# Building a minibinder against an EVE domain, round by round

Our target is a bacterial EVE domain-containing protein. EVE domains are small folds, and several are thought to recognize modified bases in nucleic acids.

Target sequence: MNINKSYWLLKTEPNEYSWDNLTQETEAIWDGVRAPAAIKNIKQMKPGDLAFIYHTGKERNIIGIAEITSLPYLNPDNNELVFKLIALEKLPKAVTLKQIKESGMFVDWDLVRLPRLSVVPVDTKQWETILKWSKT

The site combines a helix around Trp19 to Gln24, a loop at Glu25 to Glu27, and strands that include Glu67, Tyr73 and the stretch from Lys84 to Lys90. Loops at Pro76-Asp77 and Leu91-Lys93 sit at its edges. It is a mixed surface: greasy patches at Ile86 and Leu88, with charges close by.

The binder is a 92-residue helical minibinder.

Starting binder sequence: NDDSGINSPRARRLYALRAFFWALIRVVIHQMLAIQRQAEARAAAQGRPPPRPDEFDPSAMTPEERAEYERLKGRLTYYKRQIAETEQQLAQ

Predicted starting complex, target first:
């Protein structure tokens, strides 16, 4: 509902860092993103932006929503670009990549077009549609 | 697909309750972060910024700020437990 809020999707392997791991931290640091296209997307993030958390691997689904709580910054240990976030809410029902693909509504969305992209922009219609599906 | 959209009145109430506790968690976390940021800003103004952007020095808080931070942390723990109980009921 906030004006100027951007939406994102963040991919993570749940055996390495799951939604449940994120909920156990007060504020987490999102790291390990190295691909140039994903870095370009991180650079556009602002505090207050929202992100879907997407579990890769065998799950391949959107499971929850997080809020971005910092501007991106360089981790002083390794100069990786990172940012901070908090868990906001687990979806009532996870939304699968299969459902997204079979709908035909998302053919131009980078989650579908660019399977290796780990930080994905989400437009307002995509965001709202996925939230609606999570409640049905 | 008869499994999609399981929306019994009981399930809808439990999802609403879970969302309510998540909303309370969001408020508490932002209050905790505000205390942390205020303490960090005060320390920086006195020439003592944190050495790392990803670390927080709890000694930067006043005793009053630390007490409130710990009280909020207790509330956070309680809300997370309520969510876990709600999810357990949803699994039944």
């Amino acid at each position: 509902m906030n004006i100027n809020k951007s939406y994102w999707l963040l991919k993570t392997e749940p055996n390495e860092y799951s939604w449940d791991n994120l909920t156990q931290e007060t504020e987490a640091i999102w790291d390990g993103v190295r691909a140039p296209a994903a870095i370009k997307n991180i650079k556009q993030m602002k505090p207050g932006d929202l992100a879907f958390i997407y579990h890769t691997g065998k799950e391949r689904n959107i499971i929850g929503i997080a809020e971005i709580t910092s501007l991106p910054y360089l981790n002083p240990d390794n100069n990786e670009l990172v940012f901070k976030l908090i868990a906001l809410e687990k979806l009532p029902k996870a939304v699968t990549l299969k459902q997204i693909k079979e709908s035909g509504m998302f053919v131009d969305w980078d989650l579908v077009r660019l399977p290796r992209l780990s930080v994905v922009p989400v437009d307002t219609k995509q965001w709202e549609t996925i939230l609606k599906w999570s409640k049905t | 697909n008869d499994d999609s959209g399981i929306n019994s009145p009981r399930a809808r109430r439990l999802y609403a309750l879970r969302a309510f506790f998540w909303a309370l968690i969001r408020v508490v976390i932002h209050q905790m972060l505000a205390i942390q940021r205020q303490a960090e800003a005060r320390a920086a103004a006195q020439g003592r910024p944190p050495p790392r952007p990803d670390e927080f020095d709890p000694s930067a808080m006043t005793p009053e700020e630390r007490a409130e931070y710990e009280r909020l942390k207790g509330r956070l723990t309680y809300y997370k437990r309520q969510i876990a109980e709600t999810e357990q009921q949803l699994a039944q």

Its second helix does most of the touching, from Tyr15 near the target's Pro92 to Arg37 near Thr69. A loop at binder residues 52 to 54 reaches the target's Tyr73, Pro76 and Asp77, and Lys80 on the third helix reaches Thr23. Every structure and every verdict here comes from computation; nobody has measured binding. Each round edits the parent, meaning the best design so far.

## Round 1: Ile29 to Leu

We edit Ile29, in the middle of helix 2, to Leu. This is predicted to impair binding, so the parent stays. Both side chains rest against the target's Thr26 and Ile86, so the local contacts don't explain the loss. The two are equally greasy but branch differently, and perhaps Ile simply has the better shape here.

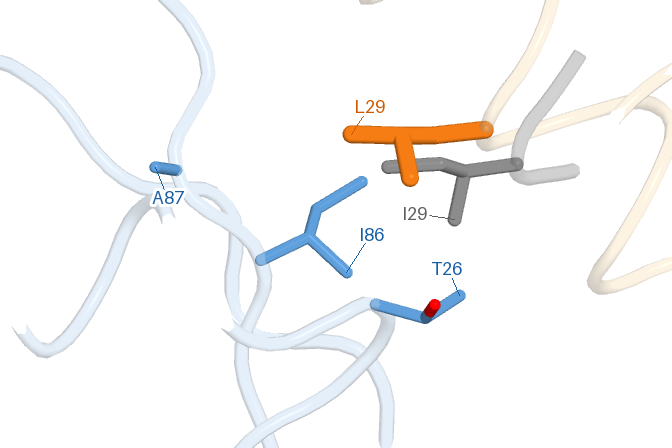
Ile29 to Leu, old side chain gray and new one orange, with the target's Thr26, Ile86 and Ala87 in blue. Here and below, any dashes link polar atoms that lie close in one sampled model; the text follows the consensus of the predictions, so the two can differ.

## Round 2: Ala19 to Leu

On helix 2, Ala19 becomes Leu. The edit is predicted to leave binding about where it was, and the parent is kept. Ala19 only grazes the target's Glu89, while Leu19 lies firmly against it. The likely reason for so little gain is that a greasy side chain has little to offer a charged one.

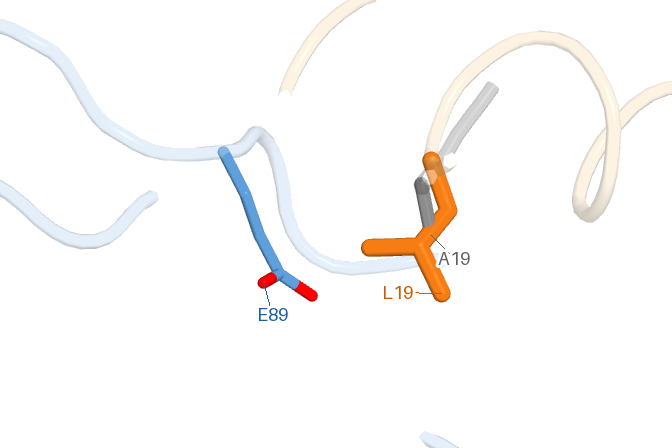
Ala19 to Leu beside the target's Glu89.

## Round 3: Arg18 to Met

Arg18, also on helix 2, becomes Met. Affinity is expected to hold steady, and the parent remains. Arg18's side chain hydrogen-bonds to the backbone of the target's Lys90 and Leu91, though its charge sits near that of Lys90. Met18 has no steady contact at all. Elsewhere, binder Glu87 now forms a salt bridge with Lys90, which may make up for the loss.

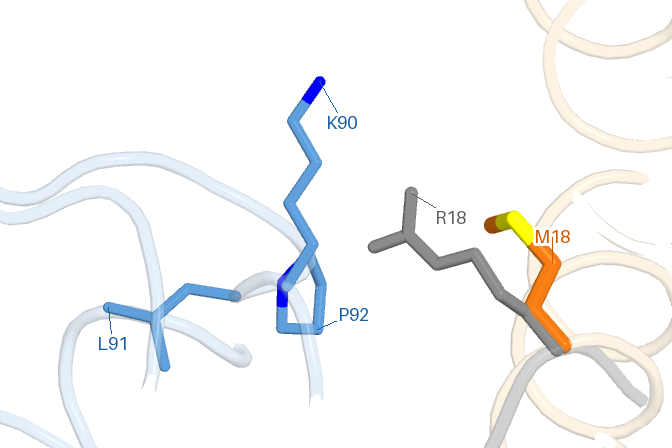
Arg18 to Met, with the target's Lys90, Leu91 and Pro92.

## Round 4: Asp54 to Asn

In the loop, Asp54 becomes Asn. The complex is predicted to be neither stabilized nor destabilized, so the parent stands. Asp54 leans on the target's Tyr73. Asn54 hydrogen-bonds to Tyr73 and Asn75 and touches the target's Ile29. These extra contacts bring no predicted gain, and the model doesn't show why.

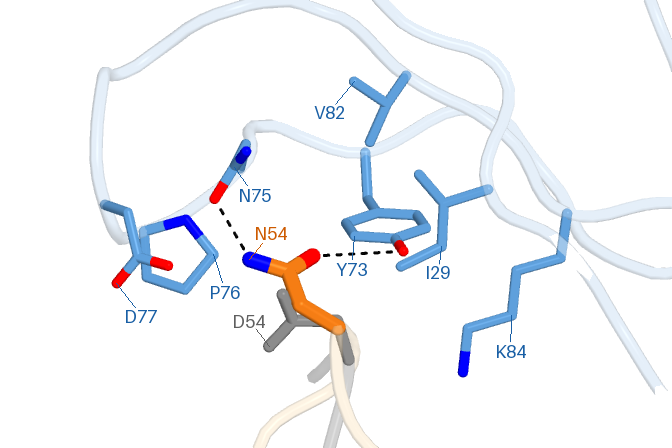
Asp54 to Asn, among target residues including Ile29, Tyr73 and Asn75.

## Round 5: Tyr15 to Phe

Tyr15, near the start of helix 2, becomes Phe, which removes one hydroxyl. Predicted binding is essentially unchanged, and we keep the parent. The hydrogen bond to the backbone of the target's Pro92 goes, but the ring still rests on that proline. The ring probably matters more here than the hydroxyl.

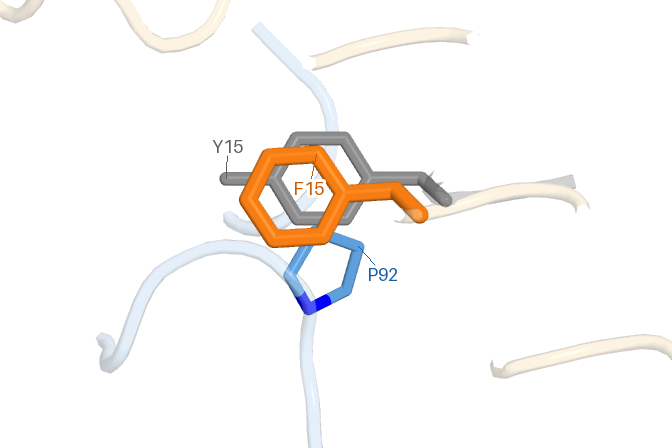
Tyr15 to Phe against the target's Pro92.

## Round 6: Arg18 to Thr, Trp22 to Tyr, Arg26 to Lys

Three helix 2 edits go in together, and the set is predicted to destabilize the complex. The parent stays. Thr18 loses the contacts Arg18 made with Lys90 and Leu91. Trp22 spans the target's Trp19, Thr23, Ala87, Leu88 and Glu89, whereas Tyr22 reaches only Glu89 and Lys90. Lys26 keeps Leu88 but not Arg26's salt bridge with Glu67. The smaller reach at position 22 may contribute, but the three effects can't be separated.

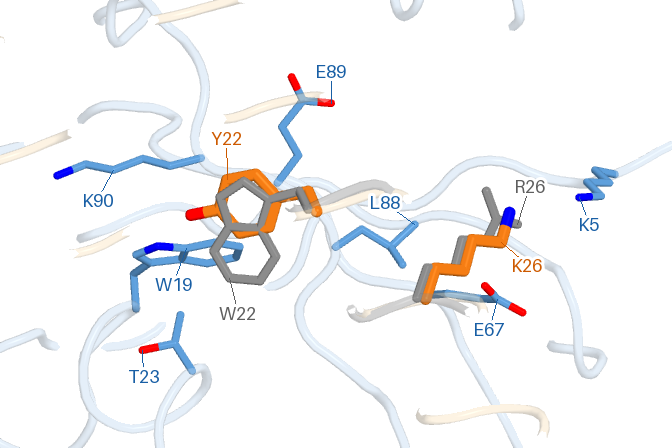
Trp22 to Tyr and Arg26 to Lys, with target residues including Trp19, Glu67, Leu88 and Lys90.

## Round 7: Ile25 to Arg

Ile25, on helix 2, becomes Arg. This edit is predicted to improve binding, and the design becomes the new parent. Ile25 has no steady contact with the target. Arg25's side chain hydrogen-bonds to the backbone of the target's Thr23 and Ala87, even as Met32 and Lys80 each lose a contact. A long, polar side chain can plausibly use backbone groups that Ile cannot.

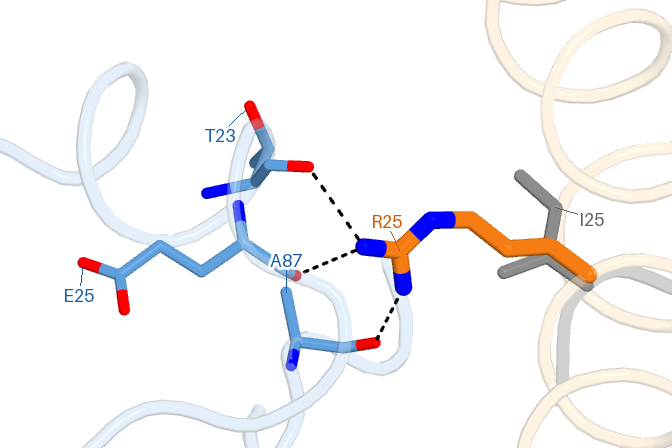
Ile25 to Arg, with the target's Thr23, Glu25 and Ala87.

## Round 8: Ala60 to Val

Ala60, in a loop, becomes Val. No real change in affinity is expected, and the parent, now carrying Arg25, stays. Neither side chain has a steady contact with the target, which probably accounts for the flat result.

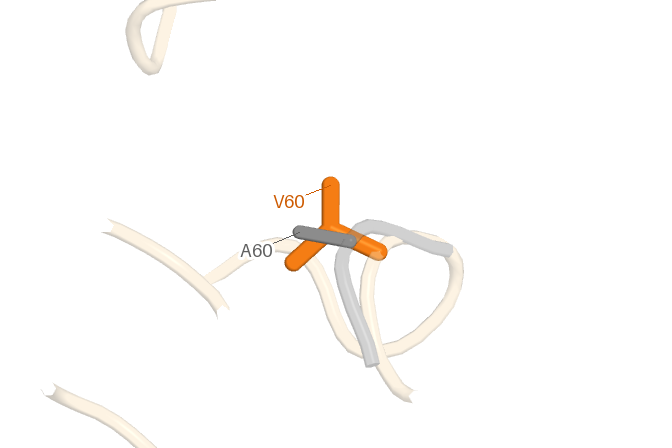
Ala60 to Val, with no target residue close enough to be drawn.

## Round 9: Tyr15 to Ile, Arg26 to Phe, His30 to Leu

Three helix 2 residues turn greasy at once. The combination is expected to reduce affinity, so the parent holds. Ile15 still touches Pro92, without the hydrogen bond. Phe26 spreads over the target's Glu67, Ile86 and Leu88, but Leu30 gives up His30's hydrogen bond to Glu67. One possible reason is that greasy groups around the charged Glu67 are a poor match, though no single edit can be blamed.

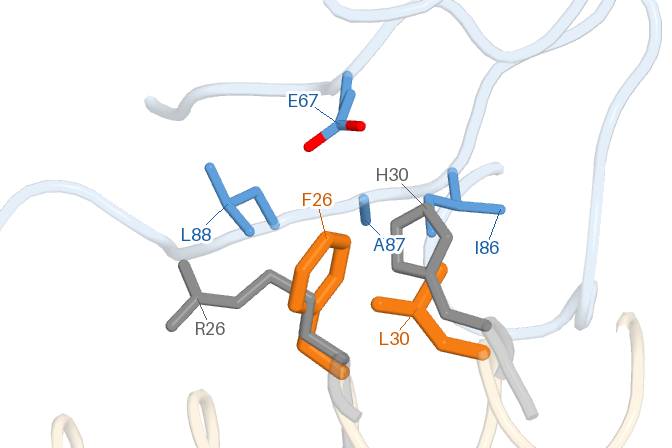
Arg26 to Phe and His30 to Leu, with the target's Glu67, Ile86, Ala87 and Leu88.

## Round 10: Lys80 to His

On helix 3, Lys80 becomes His. Predicted binding barely moves, and the parent is retained. Lys80's side chain hydrogen-bonds to the backbone of the target's Gln24, while the shorter His80 only brushes Thr23. Binder Ile6 picks up a contact with the target's Lys135, which may offset the loss.

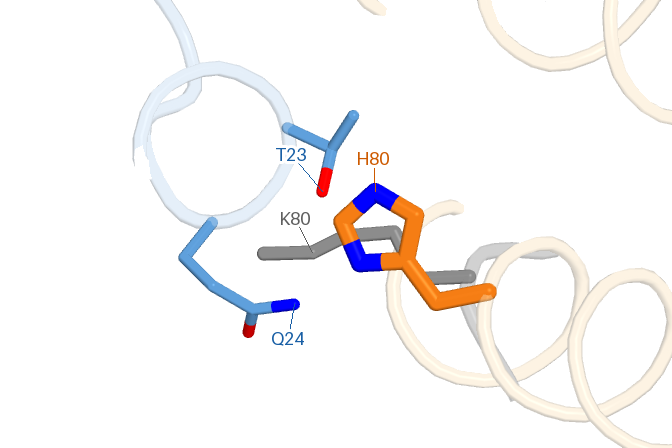
Lys80 to His, near the target's Thr23 and Gln24.

## Round 11: Arg18 to Glu, Arg25 to Val, Ile29 to Ala

These three edits together are predicted to impair binding severely. The parent stays. Glu18 hardly meets Lys90, Val25 loses the hydrogen bonds to the backbone of Thr23 and Ala87, and Ala29 loses most of Ile29's contact with Thr26 and Ile86. Shorter side chains at 25 and 29 probably leave contacts unfilled, but the shares can't be divided.

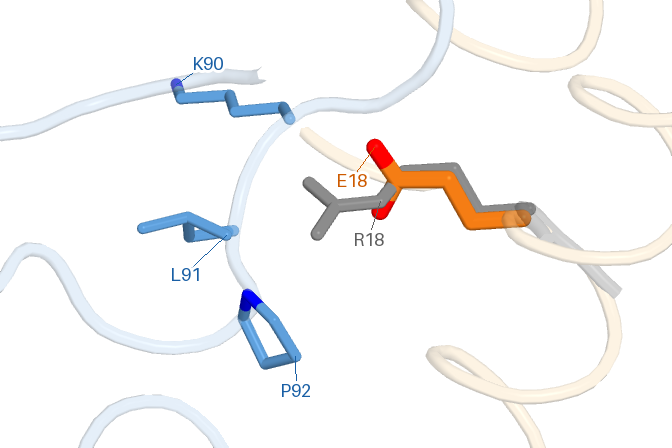
Arg18 to Glu, with the target's Lys90, Leu91 and Pro92.

## Round 12: Tyr15 to Ser, Leu33 to Phe, Leu76 to Gln

Two edits on helix 2 join one on helix 3, and the trio is predicted to destabilize the complex. We keep the parent. Phe33 touches the target's Glu27, Thr69 and Ile86, where Leu33 meets only Glu27, and Gln76 adds a hydrogen bond to Thr26. Ser15, however, loses Pro92 entirely, and Arg18 loses its backbone hydrogen bonds. Losing the ring at 15 is a plausible cost, though not an isolated one.

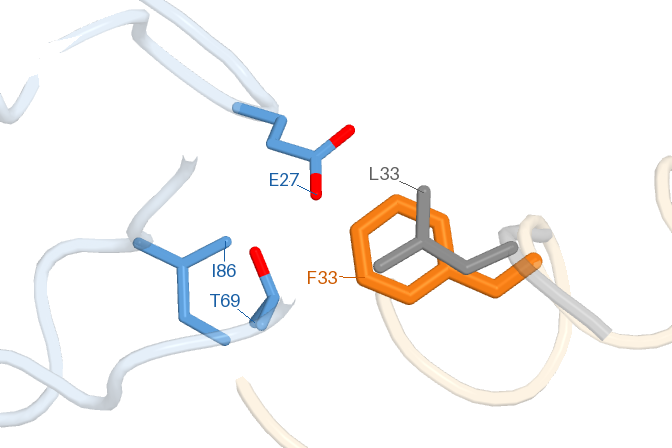
Leu33 to Phe, with the target's Glu27, Thr69 and Ile86.

## Round 13: Phe20 to Pro, Trp22 to Phe, Glu87 to Asp

Here the edits span helices 2 and 3. Together they are expected to reduce affinity, and the parent remains. Position 20 has no steady contact before or after. Phe22 keeps Leu88 and Glu89 and gains Lys90, but loses Trp19, Thr23 and Ala87. Asp87 loses a faint touch on Lys90. Proline fits poorly inside a helix, so Pro20 may disturb helix 2, although the set doesn't prove it.

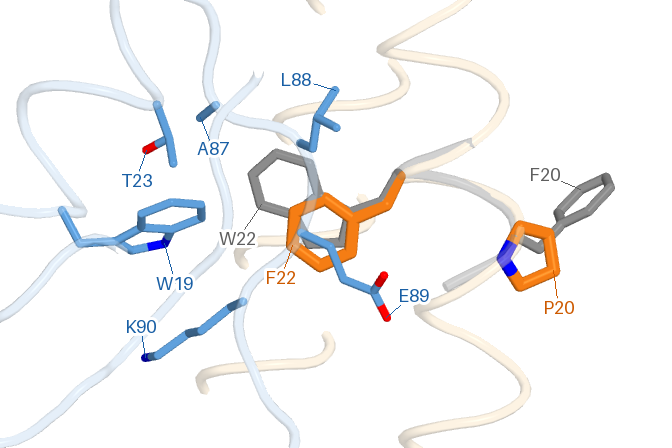
Trp22 to Phe and Phe20 to Pro, with target residues including Trp19, Thr23, Leu88 and Lys90.

## Round 14: Arg26 to Ile

Arg26 becomes Ile, with nothing else altered. The edit is predicted to impair binding, so the parent stays. Both side chains lie against the target's Leu88, so the listed contacts don't explain the drop. Ile carries no charge, and the missing positive charge near Glu67 may be what hurts.

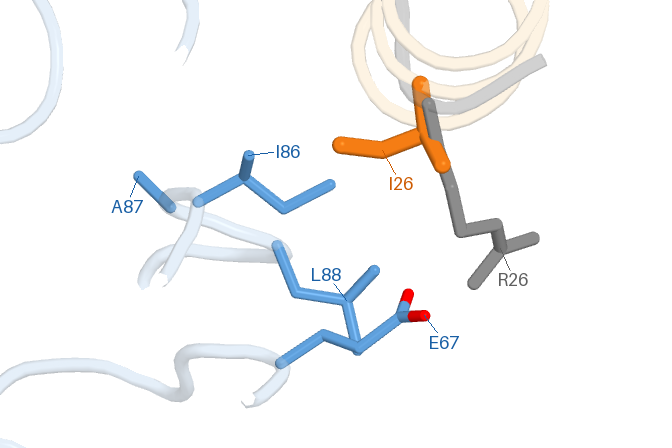
Arg26 to Ile, with the target's Glu67, Ile86, Ala87 and Leu88.

## Round 15: Ala19 to Asn, Arg52 to Ser, Pro53 to Tyr

One helix 2 edit joins two in the loop. The set is predicted to destabilize the complex, and the parent is kept. Asn19 grazes Glu89 just as Ala19 does. Ser52 loses Arg52's salt bridge with the target's Asp77. Tyr53 still covers Tyr73 and Pro76, but the hydrogen bond from the backbone at 53 to Lys84 is gone. Losing the charge pair at 52 may matter, but the loop edits came together.

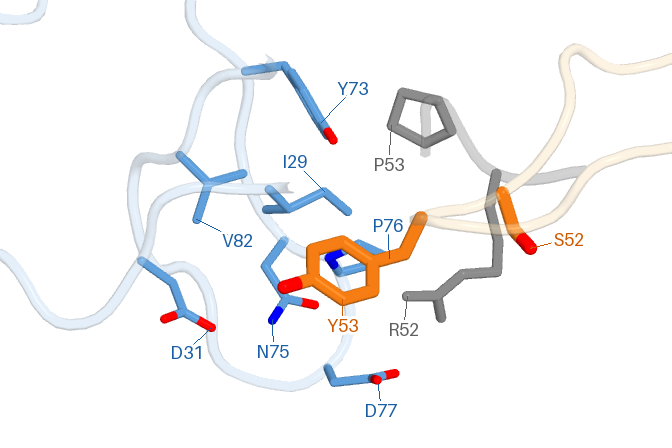
Pro53 to Tyr and Arg52 to Ser, the old binder laid onto the new pose, with target residues including Tyr73, Pro76 and Asp77.

## Round 16: Arg18 to Lys, Arg26 to Gln, Leu33 to Phe

Three more helix 2 edits arrive as a set, and binding is predicted to be much weaker. The parent stands. The model doesn't settle on a trustworthy arrangement, so there are no new contacts to compare with Arg18 at Lys90, Arg26 at Leu88 and Leu33 at Glu27. The cause stays open.

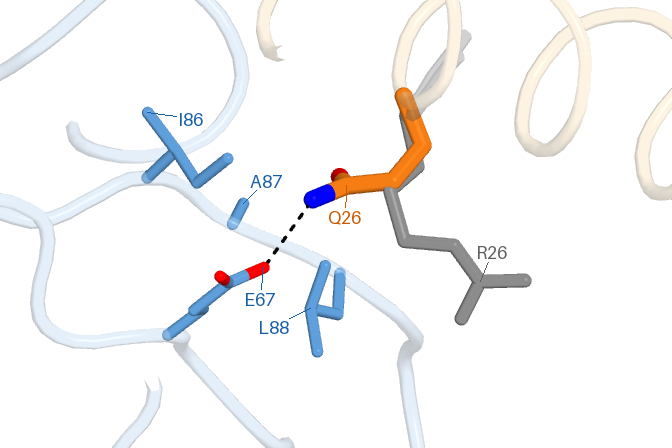
Arg26 to Gln, with the target's Glu67, Ile86, Ala87 and Leu88.

## Round 17: Gly5 to Asp, Trp22 to Phe, Arg52 to His

These edits fall on helix 1, helix 2 and the loop. Together they are predicted to improve binding, and this design becomes the parent. Asp5 has no steady contact. Phe22 keeps Trp19, Thr23, Leu88 and Glu89, losing only Ala87. His52 swaps the salt bridge with Asp77 for a hydrogen bond and also lies against Pro76 and Asp77. A ring that can also hydrogen-bond may suit that corner, but the credit belongs to the set.

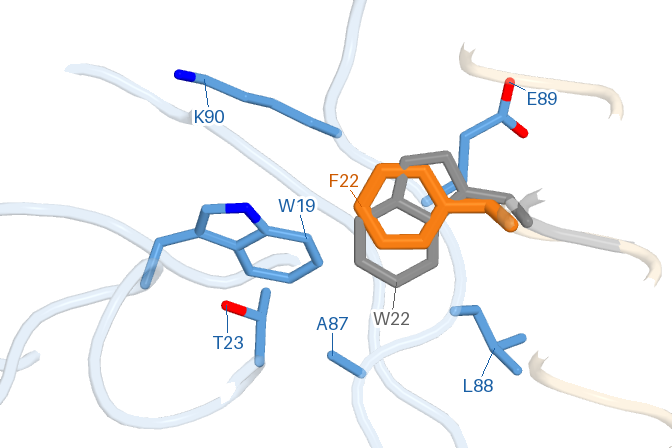
Trp22 to Phe, with target residues including Trp19, Thr23, Ala87 and Leu88.

## Round 18: Arg25 to His, Leu33 to Lys, Asp54 to Ser

Two helix 2 edits and one loop edit go in together, and affinity is expected to fall sharply. The parent stays. The binder shifts on the target. His25 hydrogen-bonds to the backbone of Thr26 instead of Thr23, Glu25 and Ala87. Lys33 pairs with Glu27 but sits near the like charge of Lys84, Ser54 loses a hydrogen bond to Tyr73, and Tyr15 leaves Pro92. The shorter reach of His25 may be part of the problem, though the edits can't be untangled.

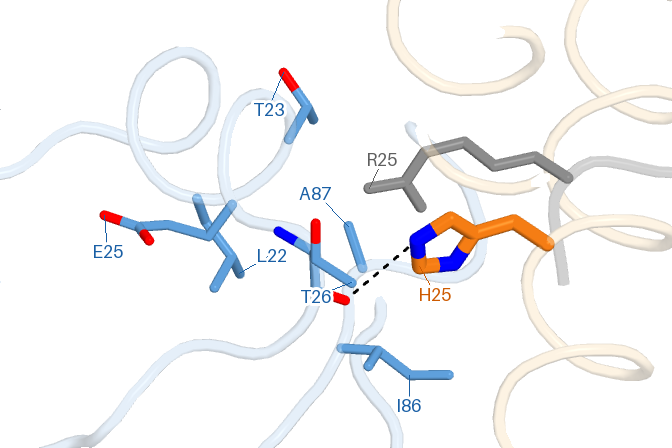
Arg25 to His, with target residues including Thr23, Glu25, Thr26 and Ile86.

## The best design

The overall best is the parent from round 17, which carries Asp5, Phe22, Arg25 and His52. It is predicted to bind far better than the starting design.

Final binder sequence: NDDSDINSPRARRLYALRAFFFALRRVVIHQMLAIQRQAEARAAAQGRPPPHPDEFDPSAMTPEERAEYERLKGRLTYYKRQIAETEQQLAQ

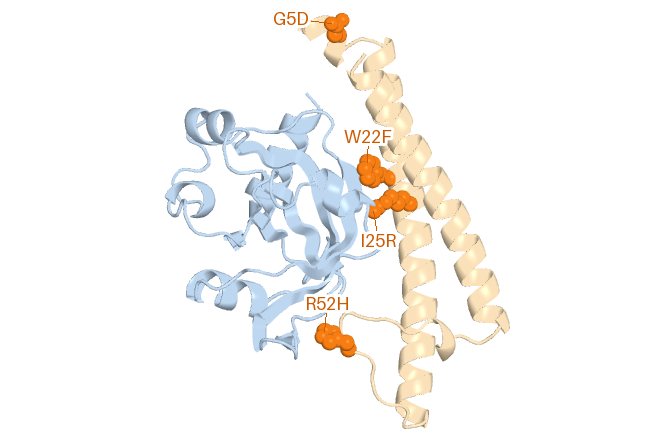
The whole final complex, target pale blue and binder pale orange, with the side chains that differ from the start as orange spheres.

## What this target wants from a binder

The predictions favor a helix whose side chains each suit their own patch of the target. The clearest lessons come from edits made alone. Position 25 favors a long Arg that reaches the backbone of the target's Thr23 and Ala87. Position 26 favors Arg over Ile, probably for its charge near Glu67. Position 29 favors Ile over Leu against Thr26 and Ile86.

Other lessons are softer. At 15, an aromatic ring on Pro92 seems to be enough, since Phe does as well as Tyr, while Ile and Ser appear only in sets that lose. At 22, Phe appears in one losing set and one winning set, so it is acceptable in the right company. At 30, His keeps a hydrogen bond to Glu67. At 33, Leu is the safe choice, as Phe and Lys appear only in losing sets. In the loop, His52 belongs to the winning set, and Pro53 is best left alone.

Positions 18, 19, 54 and 80 each tolerate at least one substitution. What to avoid, as far as the predictions go, is greasy replacements around Glu67, proline within the helix, and shortened side chains at 25 and 29. More contacts alone do not guarantee a better prediction.